# Editing a nanobody against a Bacteroidales phosphoribohydrolase

The target is cytokinin riboside 5'-monophosphate phosphoribohydrolase from Bacteroidales.

Target sequence: MIKNIGVFCASGNQINHQYFDEAAVLGDWIGKTGRTLVYGGANIGLMEETAQHVKKHEGKIIGIITYKICTLGKKSSLPDQQIVVNDLNERKQKMIDLADIFIALPGGFGTLDEIFTVIASAQLEYHQKHVIFCNTNGFYNNLLNQIEIFYKQRFASEKYLNNYTVAKNISECITIIENIESKQ

Starting nanobody, numbered sequentially: QVQLQESGGGLVQAGGSLRLSCAASGGNLNIRVMAWFRQAPGKAREFAAGIQWQHALTDYEDSVKGRFTISRDNAKNTMYLQMNSLKPEDTAVYYCAAMRGIPYIGYGPEERYIYWGKGTQVTVSS

Predicted starting complex, target first:
Amino acid sequence: MIKNIGVFCASGNQINHQYFDEAAVLGDWIGKTGRTLVYGGANIGLMEETAQHVKKHEGKIIGIITYKICTLGKKSSLPDQQIVVNDLNERKQKMIDLADIFIALPGGFGTLDEIFTVIASAQLEYHQKHVIFCNTNGFYNNLLNQIEIFYKQRFASEKYLNNYTVAKNISECITIIENIESKQ
Amino acid sequence: QVQLQESGGGLVQAGGSLRLSCAASGGNLNIRVMAWFRQAPGKAREFAAGIQWQHALTDYEDSVKGRFTISRDNAKNTMYLQMNSLKPEDTAVYYCAAMRGIPYIGYGPEERYIYWGKGTQVTVSS
């Protein structure tokens, strides 16, 4: 069973409610199925929405949060364990160490930083963790088109395609994970 | 160079079944998606069913949902289309197609598919 679900996502509250609805579905699934949420530990945006729905089902939550974010008063109280790290590089590495797979909900620059760190380090074989893009409403289409250009123009090996998958919504993210498990 | 070869087409009575196969051969295994497109007489070619190779995710055109099942055999690099409850409207040339990318804008855009078979005729008589 893929137990530790890493989640990368937006930290803002003023995005369309549909993205919060999908974070809720994800949190419910993690909690109901006895899995663990591994996430950034902040009390805002999609991070808090996901964590609320995991906790609603008494699910396990591990937050990895920087000291800087804690001093800004943004530390979530929902995790069973909060791991405080010194900077964003330590945060990403700790998430990679703990998560079995990553789901990237829509998000901004921090989310992209996290996505590309996992994809690039997997290509160099520092780990074998996988990223699923949750491409709700085609949110990542322009990014994915740019990535396709990397392959067409030979700036990146097509072997990178082994390190991520694209789902059209959160239900498909869940299906991908369950399909991987059925082959274990 | 990837080559796609369809088989299993033919003539069948309405309500009947056929199973199409598409074998992929030659070169590297970077194919991520395979799909069936179909072209009825006098009409544009359209998407019927597709499958992502890595995770066995599937998608279907609405008119074939519940009647057609796409599947794969990784060991043989072969995709199948099980067609049940066939209707005269299913009469078409069926083409196997493959893309190396992920179908982030869906399975239907033909321009994403870089390898195509020659097609196999399916005729459903009333």

All structures and effects on binding here are a model's predictions, not measurements.

## CDR2 and the target's strand and helix

Problem: Binder H55, in CDR2, hydrogen-bonds to target T165 and packs against T165, I176 and I180. What does H55F do?

Solution: The edit is predicted to be beneficial, and this design becomes the reference. F55 keeps the packing and a backbone hydrogen bond to target N179, adds target H130, and probably suits the two isoleucines better than a polar ring. Binder Q52 takes over the hydrogen bond to T165, while binder N30 loses one to target E158.

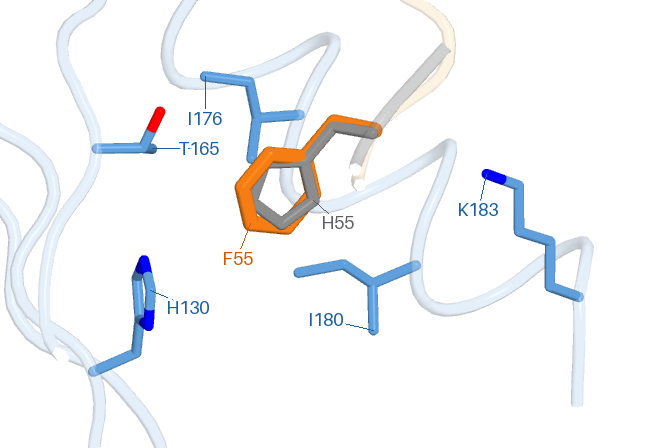
H55F beside target H130, T165, I176 and I180, with the old side chain gray, the new one orange and target residues blue. In every panel, a dashed line is a polar contact in that particular model; the text follows the consensus of the predictions, so the two can differ.

## Around target L161 and E172

Problem: Binder R32, in CDR1, packs against target L161 and hydrogen-bonds to N162. Binder G101, in CDR3, grazes target E148 and L161. How does R32D/G101A fare?

Solution: The predicted loss is large, with no reliable placement of the nanobody. Aspartate may be too short and too acidic near target E158, though the edits cannot be separated.

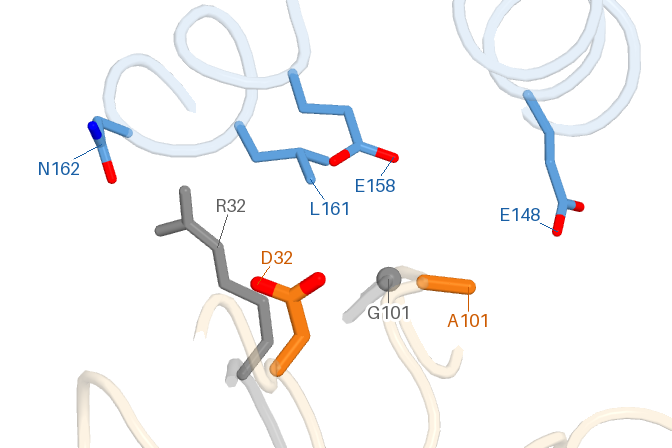
R32D/G101A with target E148, E158, L161 and N162.

Problem: Binder L57, in CDR2, rests on target E172 and I176, while binder G101 has no side chain to offer. What comes of L57I/G101F?

Solution: The pair is computed to be favorable and joins the reference. I57 adds target T175, and F101 packs against target E148, Y151, K152 and L161. Binder Y104 also gains a backbone hydrogen bond to target N135. The ring plausibly fills empty space, but either edit could contribute.

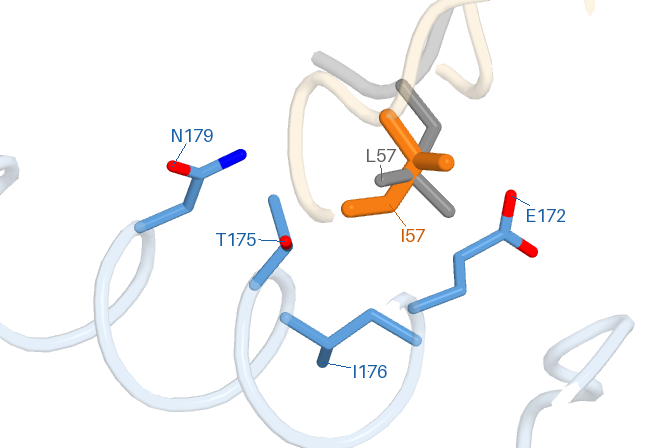
L57I with target E172, T175, I176 and N179.

Problem: Binder R32 meets target L161 and N162, and binder F101 shares that leucine. What is the effect of R32I/F101D?

Solution: It is predicted to diminish binding sharply, leaving no trustworthy pose. Isoleucine cannot make arginine's hydrogen bond, and aspartate replaces a ring with negative charge near target E148. Either could be responsible.

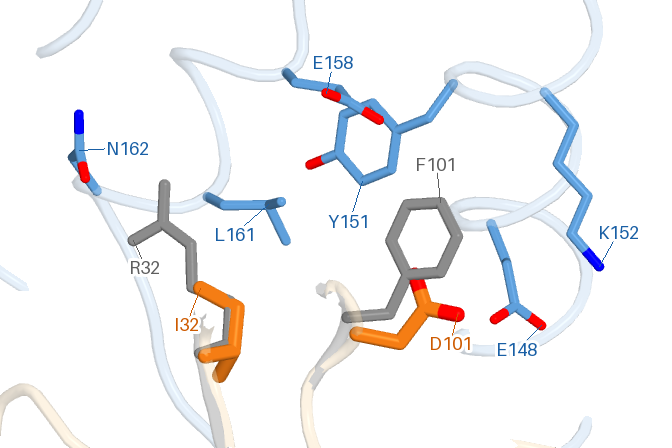
R32I/F101D with target E148, Y151, K152, E158, L161 and N162.

Problem: What happens with R32Y alone, at the binder's contact with target L161 and N162?

Solution: The predicted effect is strongly negative, and the complex is unresolved. Tyrosine can pack and hydrogen-bond, so arginine's flexible reach or charge probably matters.

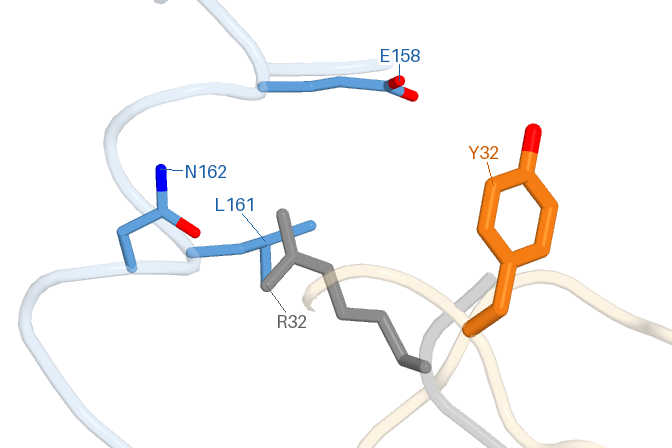
R32Y with target E158, L161 and N162.

## The helix contacts of CDR2 and CDR3

Problem: Binder I57 touches target E172, T175 and I176. Binder Y104, in CDR3, packs against target N141, L144, N145, E148 and V166 and hydrogen-bonds to N135 and N145. How does I57T/Y104F compare?

Solution: It is predicted to be neutral, so the reference stands. T57 touches only E172, and F104 keeps the packing without either hydrogen bond. Those lost contacts appear dispensable here.

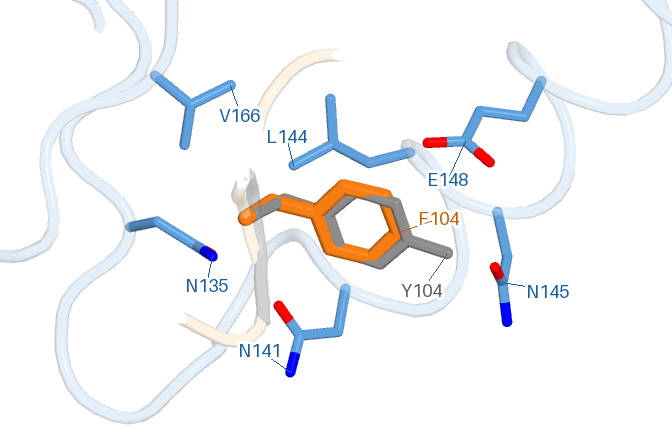
Y104F with target N135, N141, L144, N145, E148 and V166.

Problem: Binder F55 covers target H130, T165, I176 and I180, and binder I57 also reaches I176. What about F55R/I57M?

Solution: The pair is computed to be highly unfavorable, with no dependable pose. Burying arginine's charge against isoleucines is a plausible cause, although methionine may contribute.

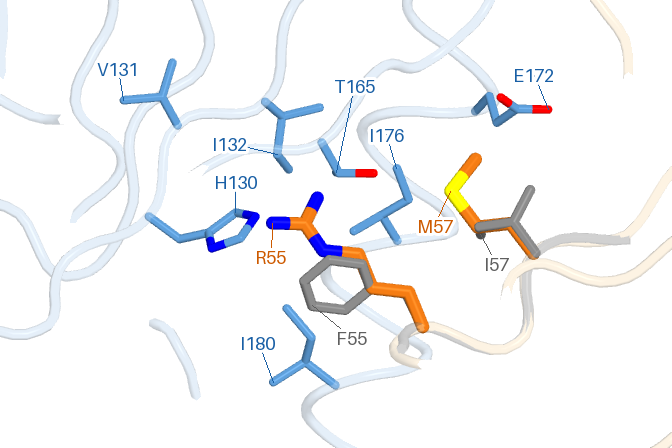
F55R/I57M overlaid on the reference pose, with target H130, T165, E172, I176 and I180.

Problem: Binder F55 lies on the target's isoleucine patch and binder Y104 on the helix bearing L144 and N145. Where does F55V/Y104W lead?

Solution: It gives a predicted loss and is set aside. V55 packs only against target I176, suggesting it is too small. W104 keeps most packing but exchanges the hydrogen bonds to target N135 and N145 for one to E148.

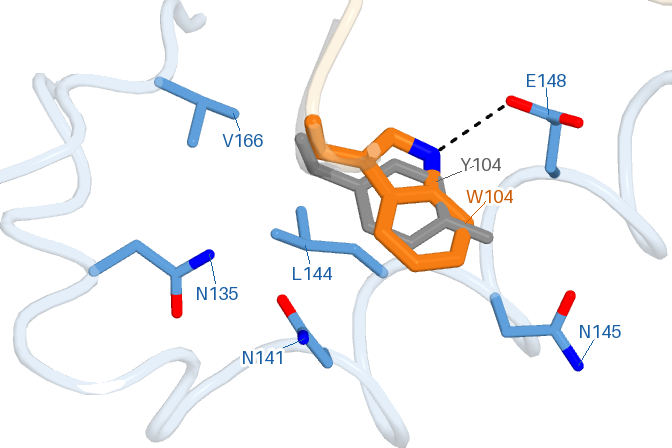
Y104W with target N135, N141, L144, N145, E148 and V166.

Problem: Binder I57 contacts target E172, T175 and I176, while binder F101 contacts target E148, Y151, K152 and L161. What does I57Y/F101W bring?

Solution: It is predicted to be strongly deleterious. Y57 gains a hydrogen bond to E172 but loses I176, and W101 loses L161. The larger rings may fit poorly, though these contacts hardly explain so large a drop.

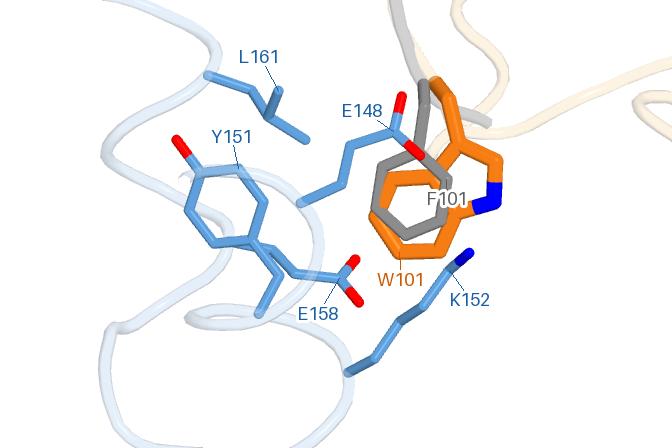
F101W with target E148, Y151, K152, E158 and L161.

Problem: Besides packing, binder F55 and Y104 make backbone hydrogen bonds to target N179 and N135, respectively. How does F55P/Y104F do?

Solution: The predicted loss is large, and the nanobody finds no convincing position. Since Y104F was tolerated alongside I57T, suspicion falls on proline, which removes the aromatic ring and constrains the backbone.

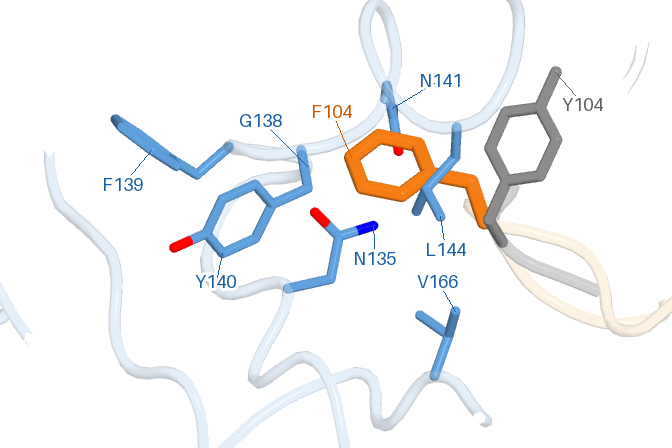
Y104F overlaid on the reference pose, with target N135, N141, L144 and V166.

## Around target E148, E158 and N162

Problem: Binder R112, in CDR3, forms a salt bridge with target E148. What follows from R112T?

Solution: This edit is computed to be very unfavorable, yielding no credible pose. Threonine is short and uncharged, so the missing salt bridge is the likely cause.

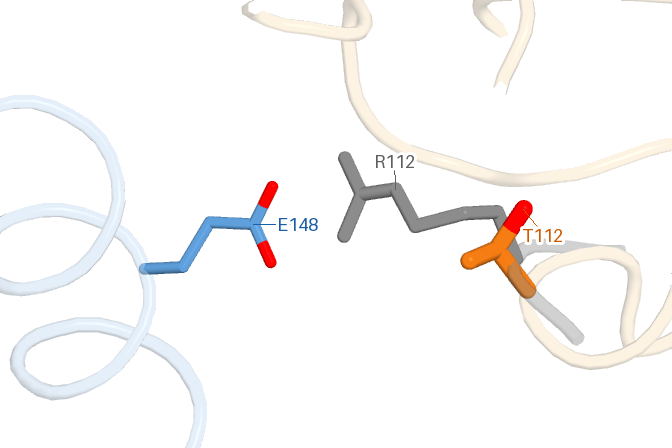
R112T overlaid on the reference pose, with target E148.

Problem: Binder R32 engages target L161 and N162, while binder A56, in CDR2, only brushes target N179. What does R32L/A56V change?

Solution: The predicted effect is negative, and the reference stays. V56 packs against target N179 and Q184 and makes a backbone hydrogen bond to N179, but L32 has no stable contact. The nanobody shifts, and binder F101 loses target E148. The new packing apparently cannot offset the missing arginine.

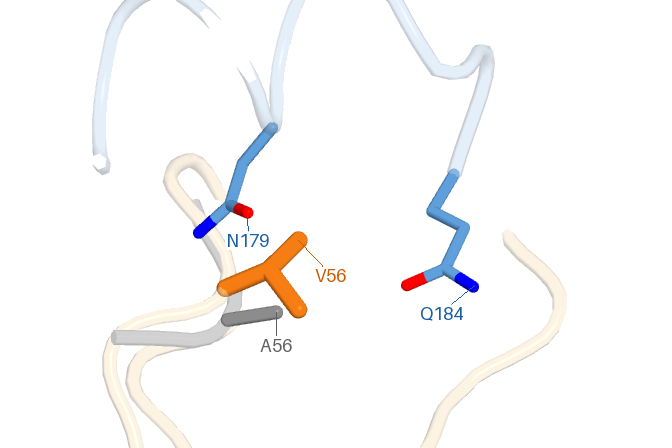
A56V with target N179 and Q184.

Problem: Binder R32 hydrogen-bonds to target N162, and binder Y104 to target N145. What results from R32Y/Y104N?

Solution: It is predicted to diminish binding greatly, with the placement uncertain. R32Y did that alone, so little can be learned about asparagine.

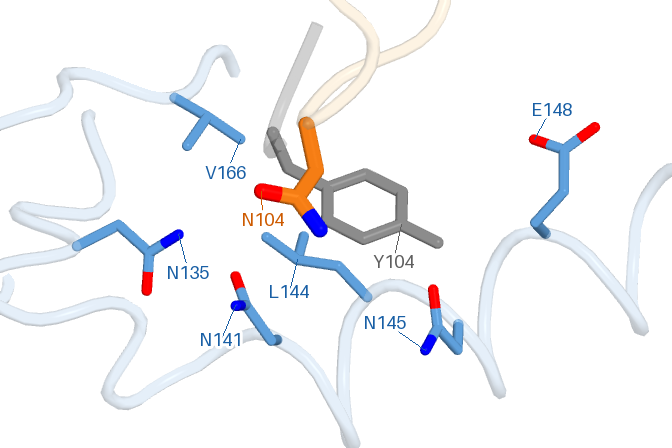
Y104N with target N135, N141, L144, N145, E148 and V166.

Problem: In CDR3, binder R100 forms a salt bridge with target E158, and binder I105 lightly touches target N141. How does R100Q/I105E fare?

Solution: The pair is predicted to be deleterious and is not kept. Q100 merely grazes target L161, E105 makes no lasting contact, and binder Y104 loses target V166. Both edits make the loop more negative, which probably suits this glutamate-rich surface poorly.

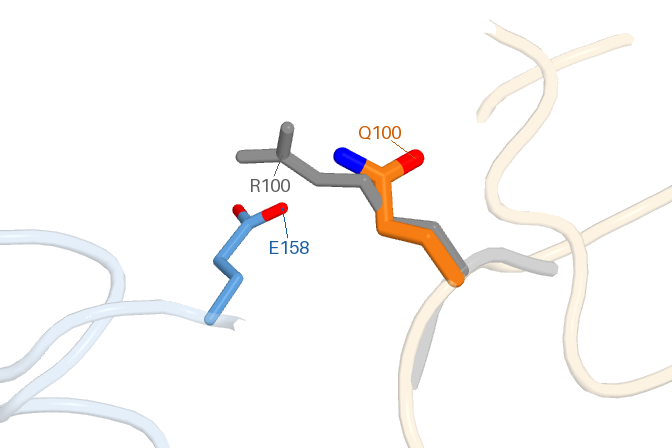
R100Q with target E158.

## CDR3 and target V166

Problem: Binder I102 packs against target L161, Y164 and V166, and binder Y104 spans target V166 and the helix from N141 to E148. What does I102V/Y104H do?

Solution: It is predicted to boost binding and becomes the reference. V102 gives up L161. H104 keeps both hydrogen bonds and packs against target N141, L144 and V166, while binder P103 now reaches V166. Smaller side chains may let the loop settle, but the contacts do not single out either edit.

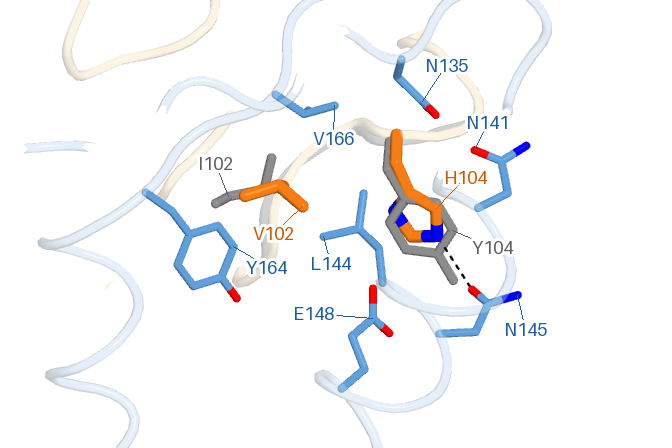
I102V/Y104H with target N135, N141, L144, N145, E148, Y164 and V166.

## The whole interface

The best design carries H55F/L57I/G101F/I102V/Y104H. Its predicted gain over the start is large, and its modelled interface is moderately confident.

Final sequence: QVQLQESGGGLVQAGGSLRLSCAASGGNLNIRVMAWFRQAPGKAREFAAGIQWQFAITDYEDSVKGRFTISRDNAKNTMYLQMNSLKPEDTAVYYCAAMRFVPHIGYGPEERYIYWGKGTQVTVSS

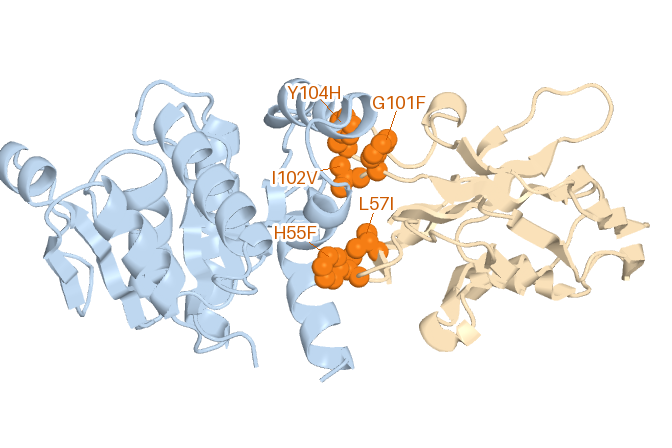
The final complex, with the target pale blue, the binder pale orange and the changed side chains as orange spheres.

The predictions favor keeping three binder arginines: R32 at target L161 and N162, R112 at target E148 and, less certainly, R100 at target E158. They also favor phenylalanine at binder 55, against target I176 and I180.

Paired edits support phenylalanine at binder 101, against target Y151 and L161, and isoleucine at 57, though threonine appears tolerable there. They also support valine at binder 102 with histidine at 104, covering target Y164, V166 and L144.

The predictions argue against replacing those arginines or adding acidic residues near the target's glutamates. With the caveat that these came in pairs, they also disfavor small, charged or proline residues at binder 55, and enlarging 57 and 101 together.